# Shaping a nanobody against a bacterial DUF4258 protein

Our starting design is a nanobody that sits across the helices, a strand and the neighbouring loops of a bacterial DUF4258 domain-containing protein. Every structure and binding outcome here is computed, not measured.

Target: MGRRRIARLVKAGEYQMTRHAYDQMIARDIFIRQVEDAVVNGRVAGRWAERDGEKLAIIGERFNGDFIKVVVKDSEIPKVITVCYPYEEID

Starting binder: QLQLVESGGGLVQAGGSLRLSCTASGSAGEMGWFRQGPGKEREFVAVIRVSSGSTYYVDSVKGRFTISRDNAKNTLYLQMNSLKSEDTAVYYCAAIRVVGELFRRYWGKGTRVTVSS

Predicted starting complex, target first:
Amino acid sequence: MGRRRIARLVKAGEYQMTRHAYDQMIARDIFIRQVEDAVVNGRVAGRWAERDGEKLAIIGERFNGDFIKVVVKDSEIPKVITVCYPYEEID
Amino acid sequence: QLQLVESGGGLVQAGGSLRLSCTASGSAGEMGWFRQGPGKEREFVAVIRVSSGSTYYVDSVKGRFTISRDNAKNTLYLQMNSLKSEDTAVYYCAAIRVVGELFRRYWGKGTRVTVSS
């Protein structure tokens, strides 16, 4: 299904976010709008296969020169599982 | 269900000011404004995080628009100054409510702003 499907669904508001990702977002003063924009317009920086689907690491600009990394699980309903800075380790 | 009721739209001359309001029937984690101009997709304008008061704006409105919230009245505001014809749009209040791993976006019906030259 891949990157394009995830972007379409996220743009439409048809996705979920884990409590962990939401807490990471709050701690870094990142807004949901910026997470959505990164997923829709950002670049895939990594992907790996999981038992029940792929995970994609997407890096997007939240404002000029400031980037965030969003990890999305490619499931029937996409799920944001990580929101962090690009140089941080993915949980 | 969260209800959002906007008001304050209207016709205003370029360079003028207008204040939009949005009253919410319940709590939300983030509230904001989007707008849709003629023949365009709905676009982000501004957002406020309710818990901290932190704000974020699209570049085209920075310095001209101010988002704010009255917590006691559960009301969101958008103060629009130095209005331009490109600000003509239907303005939508938006809110995000989070329960567990689920969050849901709610939209108001919109209020029309027309900026004349």

Numbering runs sequentially along each chain, without an antibody scheme. The binder's Glu30, Val47, Arg49 and Tyr56 surround target Phe31, while its third binding loop, CDR3, lies along the target strand at Met17. This design is our first reference, the best so far, from which each trial starts.

## Trial 1

Problem: Binder Ser54 hydrogen-bonds to target Asp29, Tyr56 meets target Phe31, Gln34 and Arg62, Leu102 touches target Gln16, and Arg105 pairs with target Glu36. Would Ser54Arg, Tyr56Phe, Leu102Tyr and Arg105Ser make it bind less well?

Solution: Yes, predicted binding is weaker. Arg54 pairs with target Asp29, but the Glu36 salt bridge and hydrogen bonds to the Arg62 and Met17 backbones disappear, probably outweighing that gain.

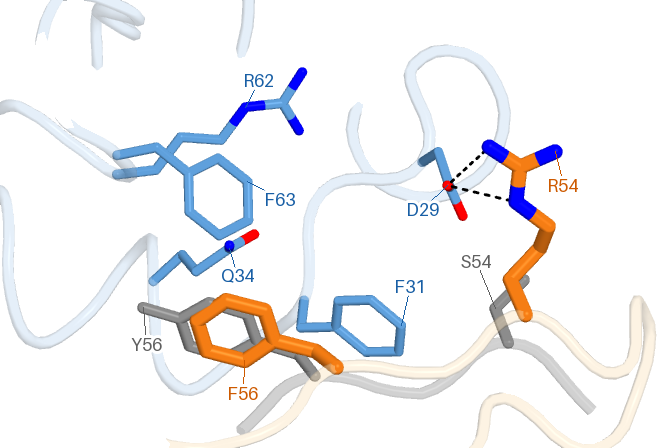
Tyr56Phe and Ser54Arg near target Asp29 and Phe31, with old side chains gray, new ones orange and target residues blue. The close-ups each come from a single predicted structure, whose polar contacts are dashed; the text counts only contacts that most of the models share.

## Trial 2

Problem: In CDR3, Glu101 bonds to target Met17 and Lys79, while Phe103 rests on target Met17 and Ile32. Would Glu101Asp with Phe103Tyr strengthen the grip?

Solution: No, the modelled grip weakens. Tyr103 adds a hydrogen bond to target Tyr15, but Asp101 loses both bonds, plausibly the greater effect.

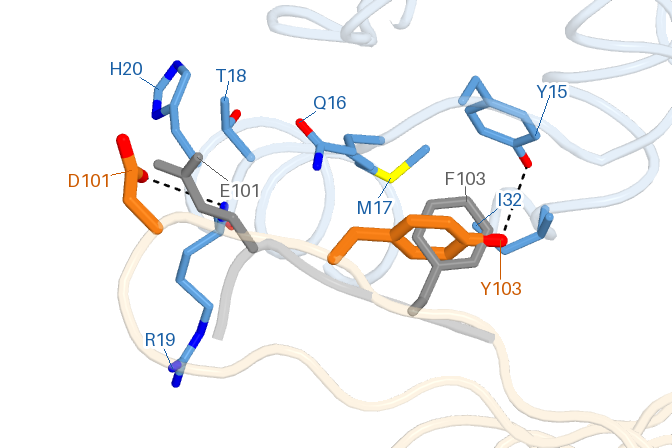
Phe103Tyr and Glu101Asp beside target Tyr15, Met17 and Ile32.

## Trial 3

Problem: In CDR2, Arg49 lies against target Ile26 and Phe31, bonds to the Ile30 backbone and pairs with Asp29, also the partner of binder Ser54. Should Arg49Leu with Ser54Arg bind worse?

Solution: Yes, far worse by prediction, with no dependable placement on the target. Leucine cannot make arginine's polar bonds, and Arg54 apparently does not compensate.

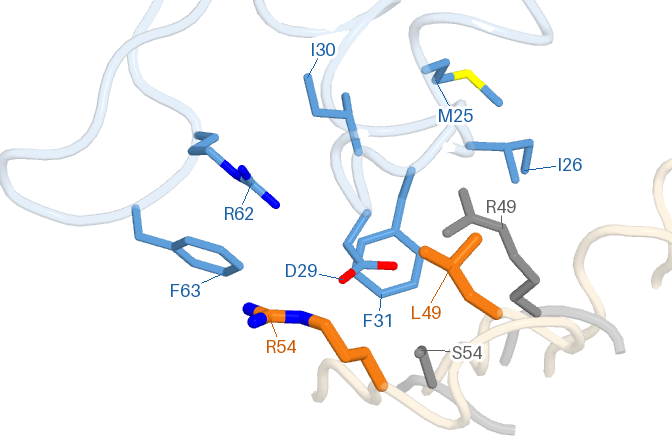
Arg49Leu and Ser54Arg near target Ile26, Asp29 and Phe31.

## Trial 4

Problem: In CDR1, Gly29 has no lasting contact, while Glu30 holds target Phe31 and Ile32. Are Gly29Thr and Glu30Asp, plus Arg49Lys and Phe103Tyr around that same patch, likely to make the binder stickier?

Solution: No, it is expected to be far less sticky. No clear binding arrangement emerges, so contacts cannot single out a cause.

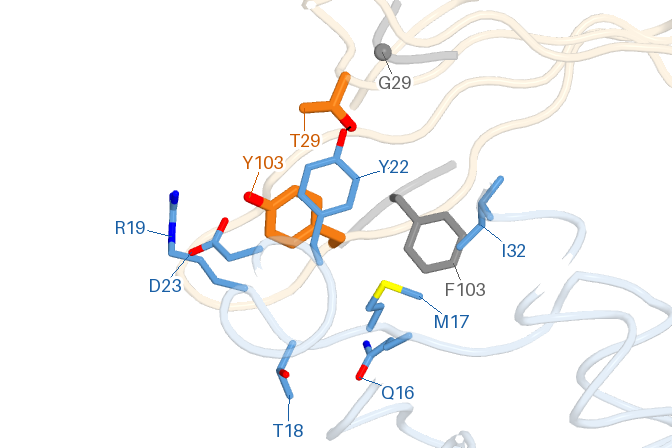
Phe103Tyr and Gly29Thr with target Met17, Arg19 and Tyr22.

## Trial 5

Problem: Binder Glu30 hydrogen-bonds to the target's Ile32 backbone, whereas Thr55 only grazes target Phe31. How does Glu30Asp with Thr55Glu fare?

Solution: About equally, as modelled. Both new residues touch only lightly, and binder Glu101 trades its backbone bond from target Met17 to Arg19. Gains may offset losses, and we keep the reference.

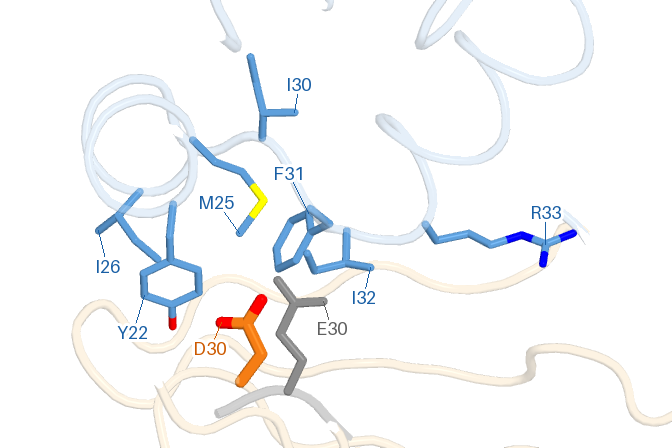
Glu30Asp beside target Phe31 and Ile32.

## Trial 6

Problem: Binder Glu30, Arg49 and Tyr56 enclose target Phe31, and Phe103 covers target Met17 and Ile32. Would a variant with Glu30Lys, Arg49Lys, Tyr56Leu and Phe103Trp bind less well?

Solution: Yes, predicted binding falls steeply, and its position is uncertain. Reversing a charge while reshaping three other side chains may disrupt the fit.

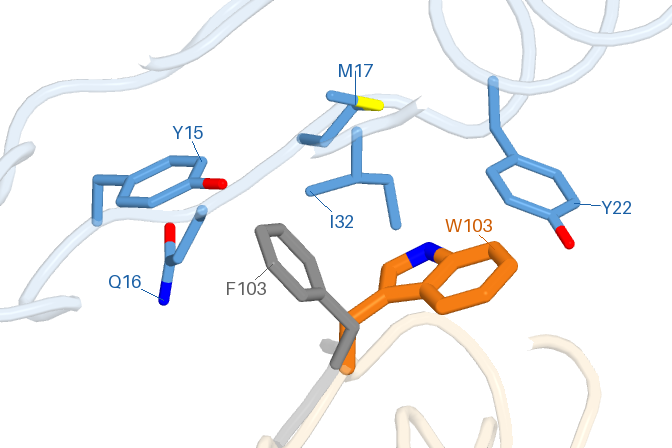
Phe103Trp, laid onto the earlier design's pose, near target Met17, Tyr22 and Ile32.

## Trial 7

Problem: Binder Glu30 and Ile96 both press against target Ile32. Would Glu30Val with Ile96Val strengthen the grip?

Solution: No, the computed grip is much weaker, with no reliable docking. Losing the glutamate's contacts is a plausible cause, though neither replacement is tested alone.

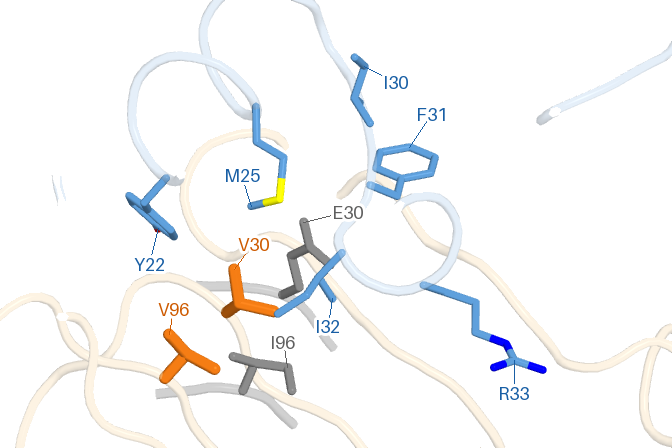
Glu30Val and Ile96Val around target Phe31 and Ile32.

## Trial 8

Problem: Binder Arg49 holds the target loop from Asp29 to Phe31, and Phe103 meets target Met17 and Ile32. Is Arg49Tyr with Phe103Trp likely to be stickier?

Solution: No, it is predicted to be far less sticky and finds no convincing seat. The bulky rings may fit poorly, and neither supplies arginine's charge.

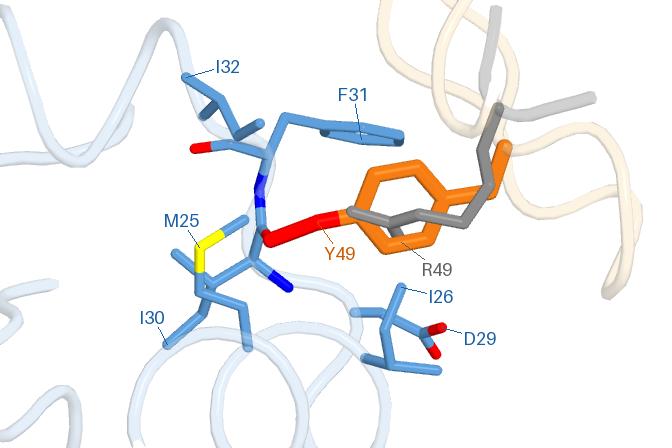
Arg49Tyr near target Asp29, Ile30 and Phe31.

## Trial 9

Problem: Just beyond CDR2, Tyr56 touches target Phe31, Gln34 and Arg62; in CDR3, Val98 touches target Tyr22. How does Tyr56Glu with Val98Leu fare?

Solution: It fares better in the prediction and becomes the reference. Glu56 pairs with target Arg33, hydrogen-bonds to Gln34 and lies against Phe31 and Phe63. Leu98 stays on target Tyr22. Binder Ser52 now bonds to target Asp29, which loses its salt bridge to binder Arg49. Complementing Arg33's positive charge probably helps, though the leucine may contribute.

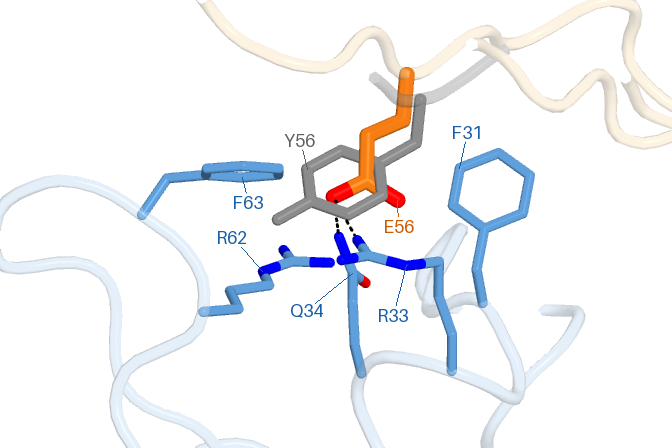
Tyr56Glu among target Phe31, Arg33, Gln34 and Phe63.

## Trial 10

Problem: Binder Glu56 now engages target Arg33 and Gln34, and Leu98 leans on target Tyr22. Should Glu56Gly with Leu98His bind worse?

Solution: Yes, worse binding is expected. His98 still meets target Tyr22, but glycine has no side chain to reach Arg33 or Gln34, a likely cost.

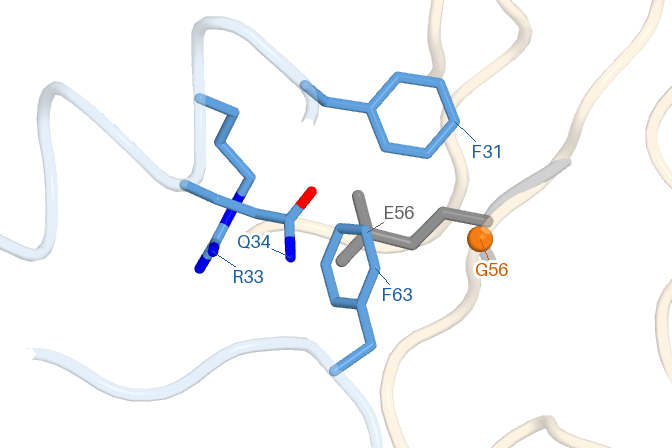
Glu56Gly near target Arg33 and Gln34.

## Trial 11

Problem: Binder Ser52 bonds to target Asp29, and Glu101 to target Met17 and Lys79. Would Ser52Gln with Glu101Ser bind less well?

Solution: Yes, modelled binding declines. Both positions keep only glancing contact, suggesting that their bonds help secure the interface.

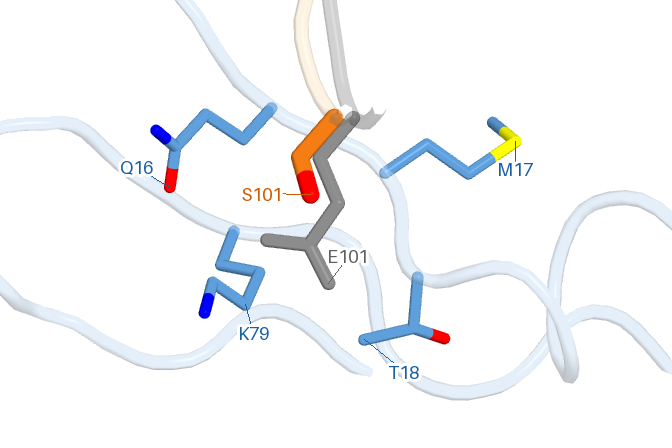
Glu101Ser beside target Met17 and Lys79.

## Trial 12

Problem: On the strand entering CDR2, Val47 rests on target Phe31, which binder Ile48 merely brushes. Would Val47Leu with Ile48Val strengthen the grip?

Solution: No, the predicted grip weakens. Leu47 still meets target Phe31, but binder Ser52 and Ser54 lose contacts with target Asp29, perhaps because the loop is nudged aside.

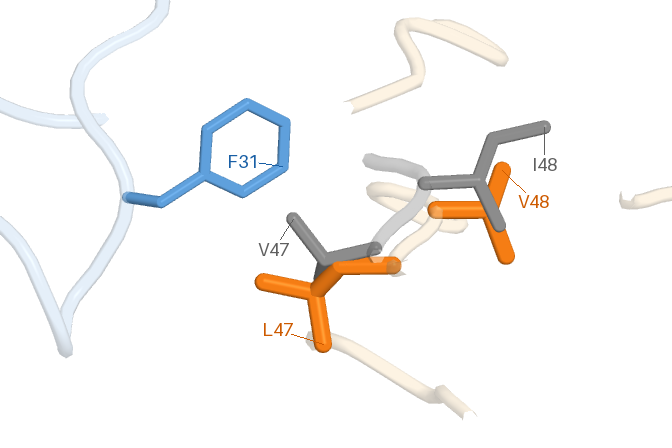
Val47Leu and Ile48Val beside target Phe31.

## Trial 13

Problem: Binder Glu56 pairs with target Arg33, and Phe103 nestles among target Tyr15, Met17, Tyr22 and Ile32. Is Glu56Tyr with Phe103Tyr likely to be stickier?

Solution: No, it is computed to be less sticky. The binder shifts, the Arg33 salt bridge goes, and Tyr103 only skims the target. Its hydroxyl may be awkward in these surroundings.

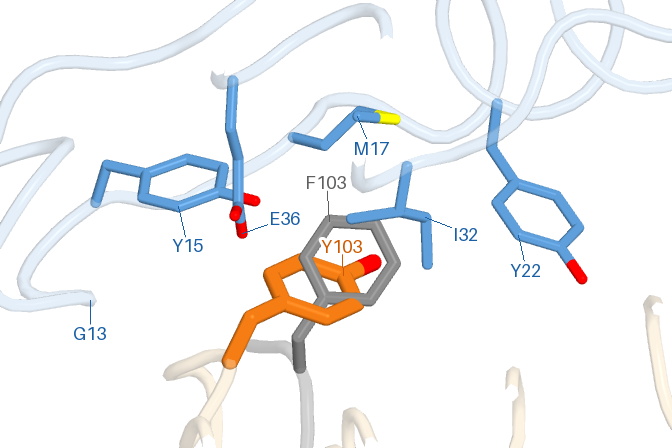
Phe103Tyr near target Tyr15, Met17 and Tyr22.

## Trial 14

Problem: Binder Ser54 bonds to target Asp29, and Phe103 occupies the hydrophobic patch around target Met17. How does Ser54Asn with Phe103Met fare?

Solution: Better, by prediction, and both replacements enter the reference. Asn54 lies against target Asp29, while Met103 keeps the ring's partners. Flexible methionine might fit more comfortably, but the contacts do not explain the gain.

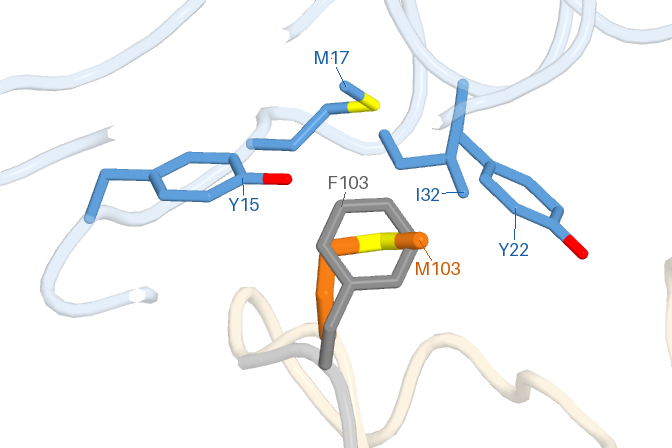
Phe103Met among target Tyr15, Met17, Tyr22 and Ile32.

## Trial 15

Problem: In CDR3, Ile96 and Met103 share target Ile32, Glu101 holds target Met17 and Lys79, and Arg105 pairs with target Glu36. Should a variant with Ile96Gly, Glu101Asp, Met103Tyr and Arg105Lys bind worse?

Solution: No, it is predicted to bind better and becomes the reference. Asp101 loses target Lys79 but keeps the Met17 backbone bond and hydrogen-bonds to Gln16. Tyr103 rests on target Tyr22 and Ile32, and Lys105 preserves the salt bridge. Recall that Asp101 with Tyr103 fares worse in trial 2. Here Gly96, hardly touching the target, may make room for the ring, though other residues differ too.

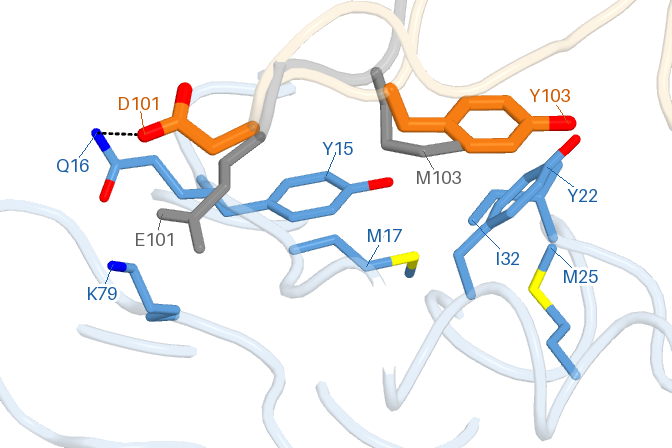
Met103Tyr and Glu101Asp near target Gln16, Met17, Tyr22 and Ile32.

## Trial 16

Problem: Binder Arg49 holds target Ile26, Ile30 and Phe31, while Leu98 touches target Met17, Arg19 and Tyr22. Would Arg49Leu with Leu98Val bind less well?

Solution: Yes, predicted binding is far weaker. Leu49 touches target Asp29 and Phe31 but loses Ile26 and the Ile30 backbone bond, and Val98 no longer reaches target Met17. Every variant lacking Arg49 falls sharply, which implicates that loss, although it is never tested alone.

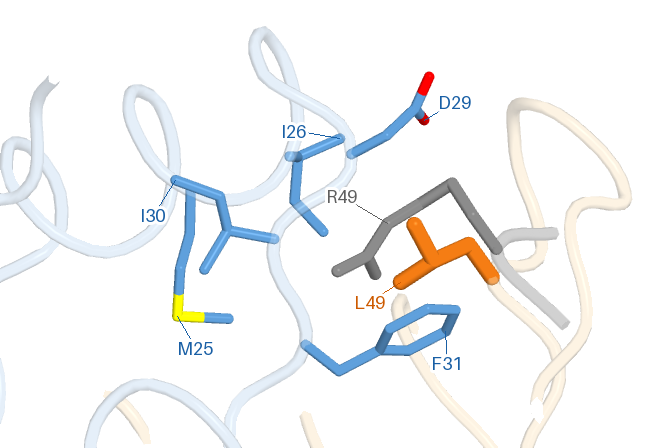
Arg49Leu near target Ile26, Ile30 and Phe31.

## What this target wants

The best design comes from trial 15 and is predicted to bind far better than the start. It carries Ser54Asn, Tyr56Glu, Ile96Gly, Val98Leu, Glu101Asp, Phe103Tyr and Arg105Lys.

Final binder: QLQLVESGGGLVQAGGSLRLSCTASGSAGEMGWFRQGPGKEREFVAVIRVSSGNTEYVDSVKGRFTISRDNAKNTLYLQMNSLKSEDTAVYYCAAGRLVGDLYRKYWGKGTRVTVSS

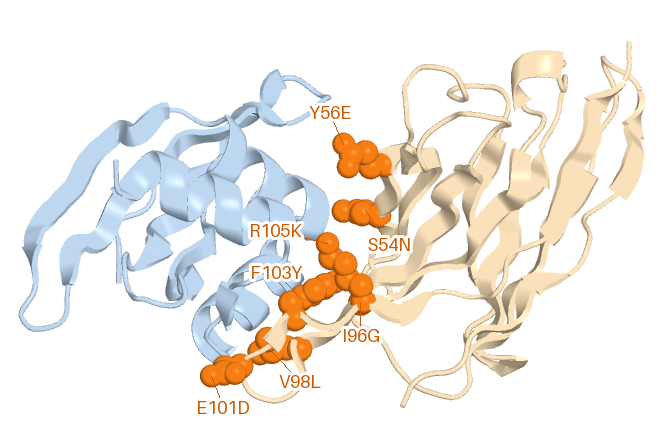
The final complex, with the target pale blue, the binder pale orange and side chains changed from the start as orange spheres.

The predictions favor long polar side chains, binder Glu30 and Arg49, that flank target Phe31 and bond to the adjacent backbone, with compact Val47 alongside. They also favor complementary charges, Glu56 for target Arg33 and a basic residue at 105 for target Glu36, plus small polar residues at 52 and 54 facing target Asp29.

In CDR3, they favor leucine at 98, an acidic residue at 101 whose backbone pairs with target Met17, and a side chain at 103 covering target Tyr22 and Ile32. Tyrosine there is favored only in the remodelled loop containing Gly96. They argue against replacing Arg49, putting valine or lysine at 30, using tryptophan at 103, or removing the charges at 56, 101 and 105, although each warning rests on combined replacements.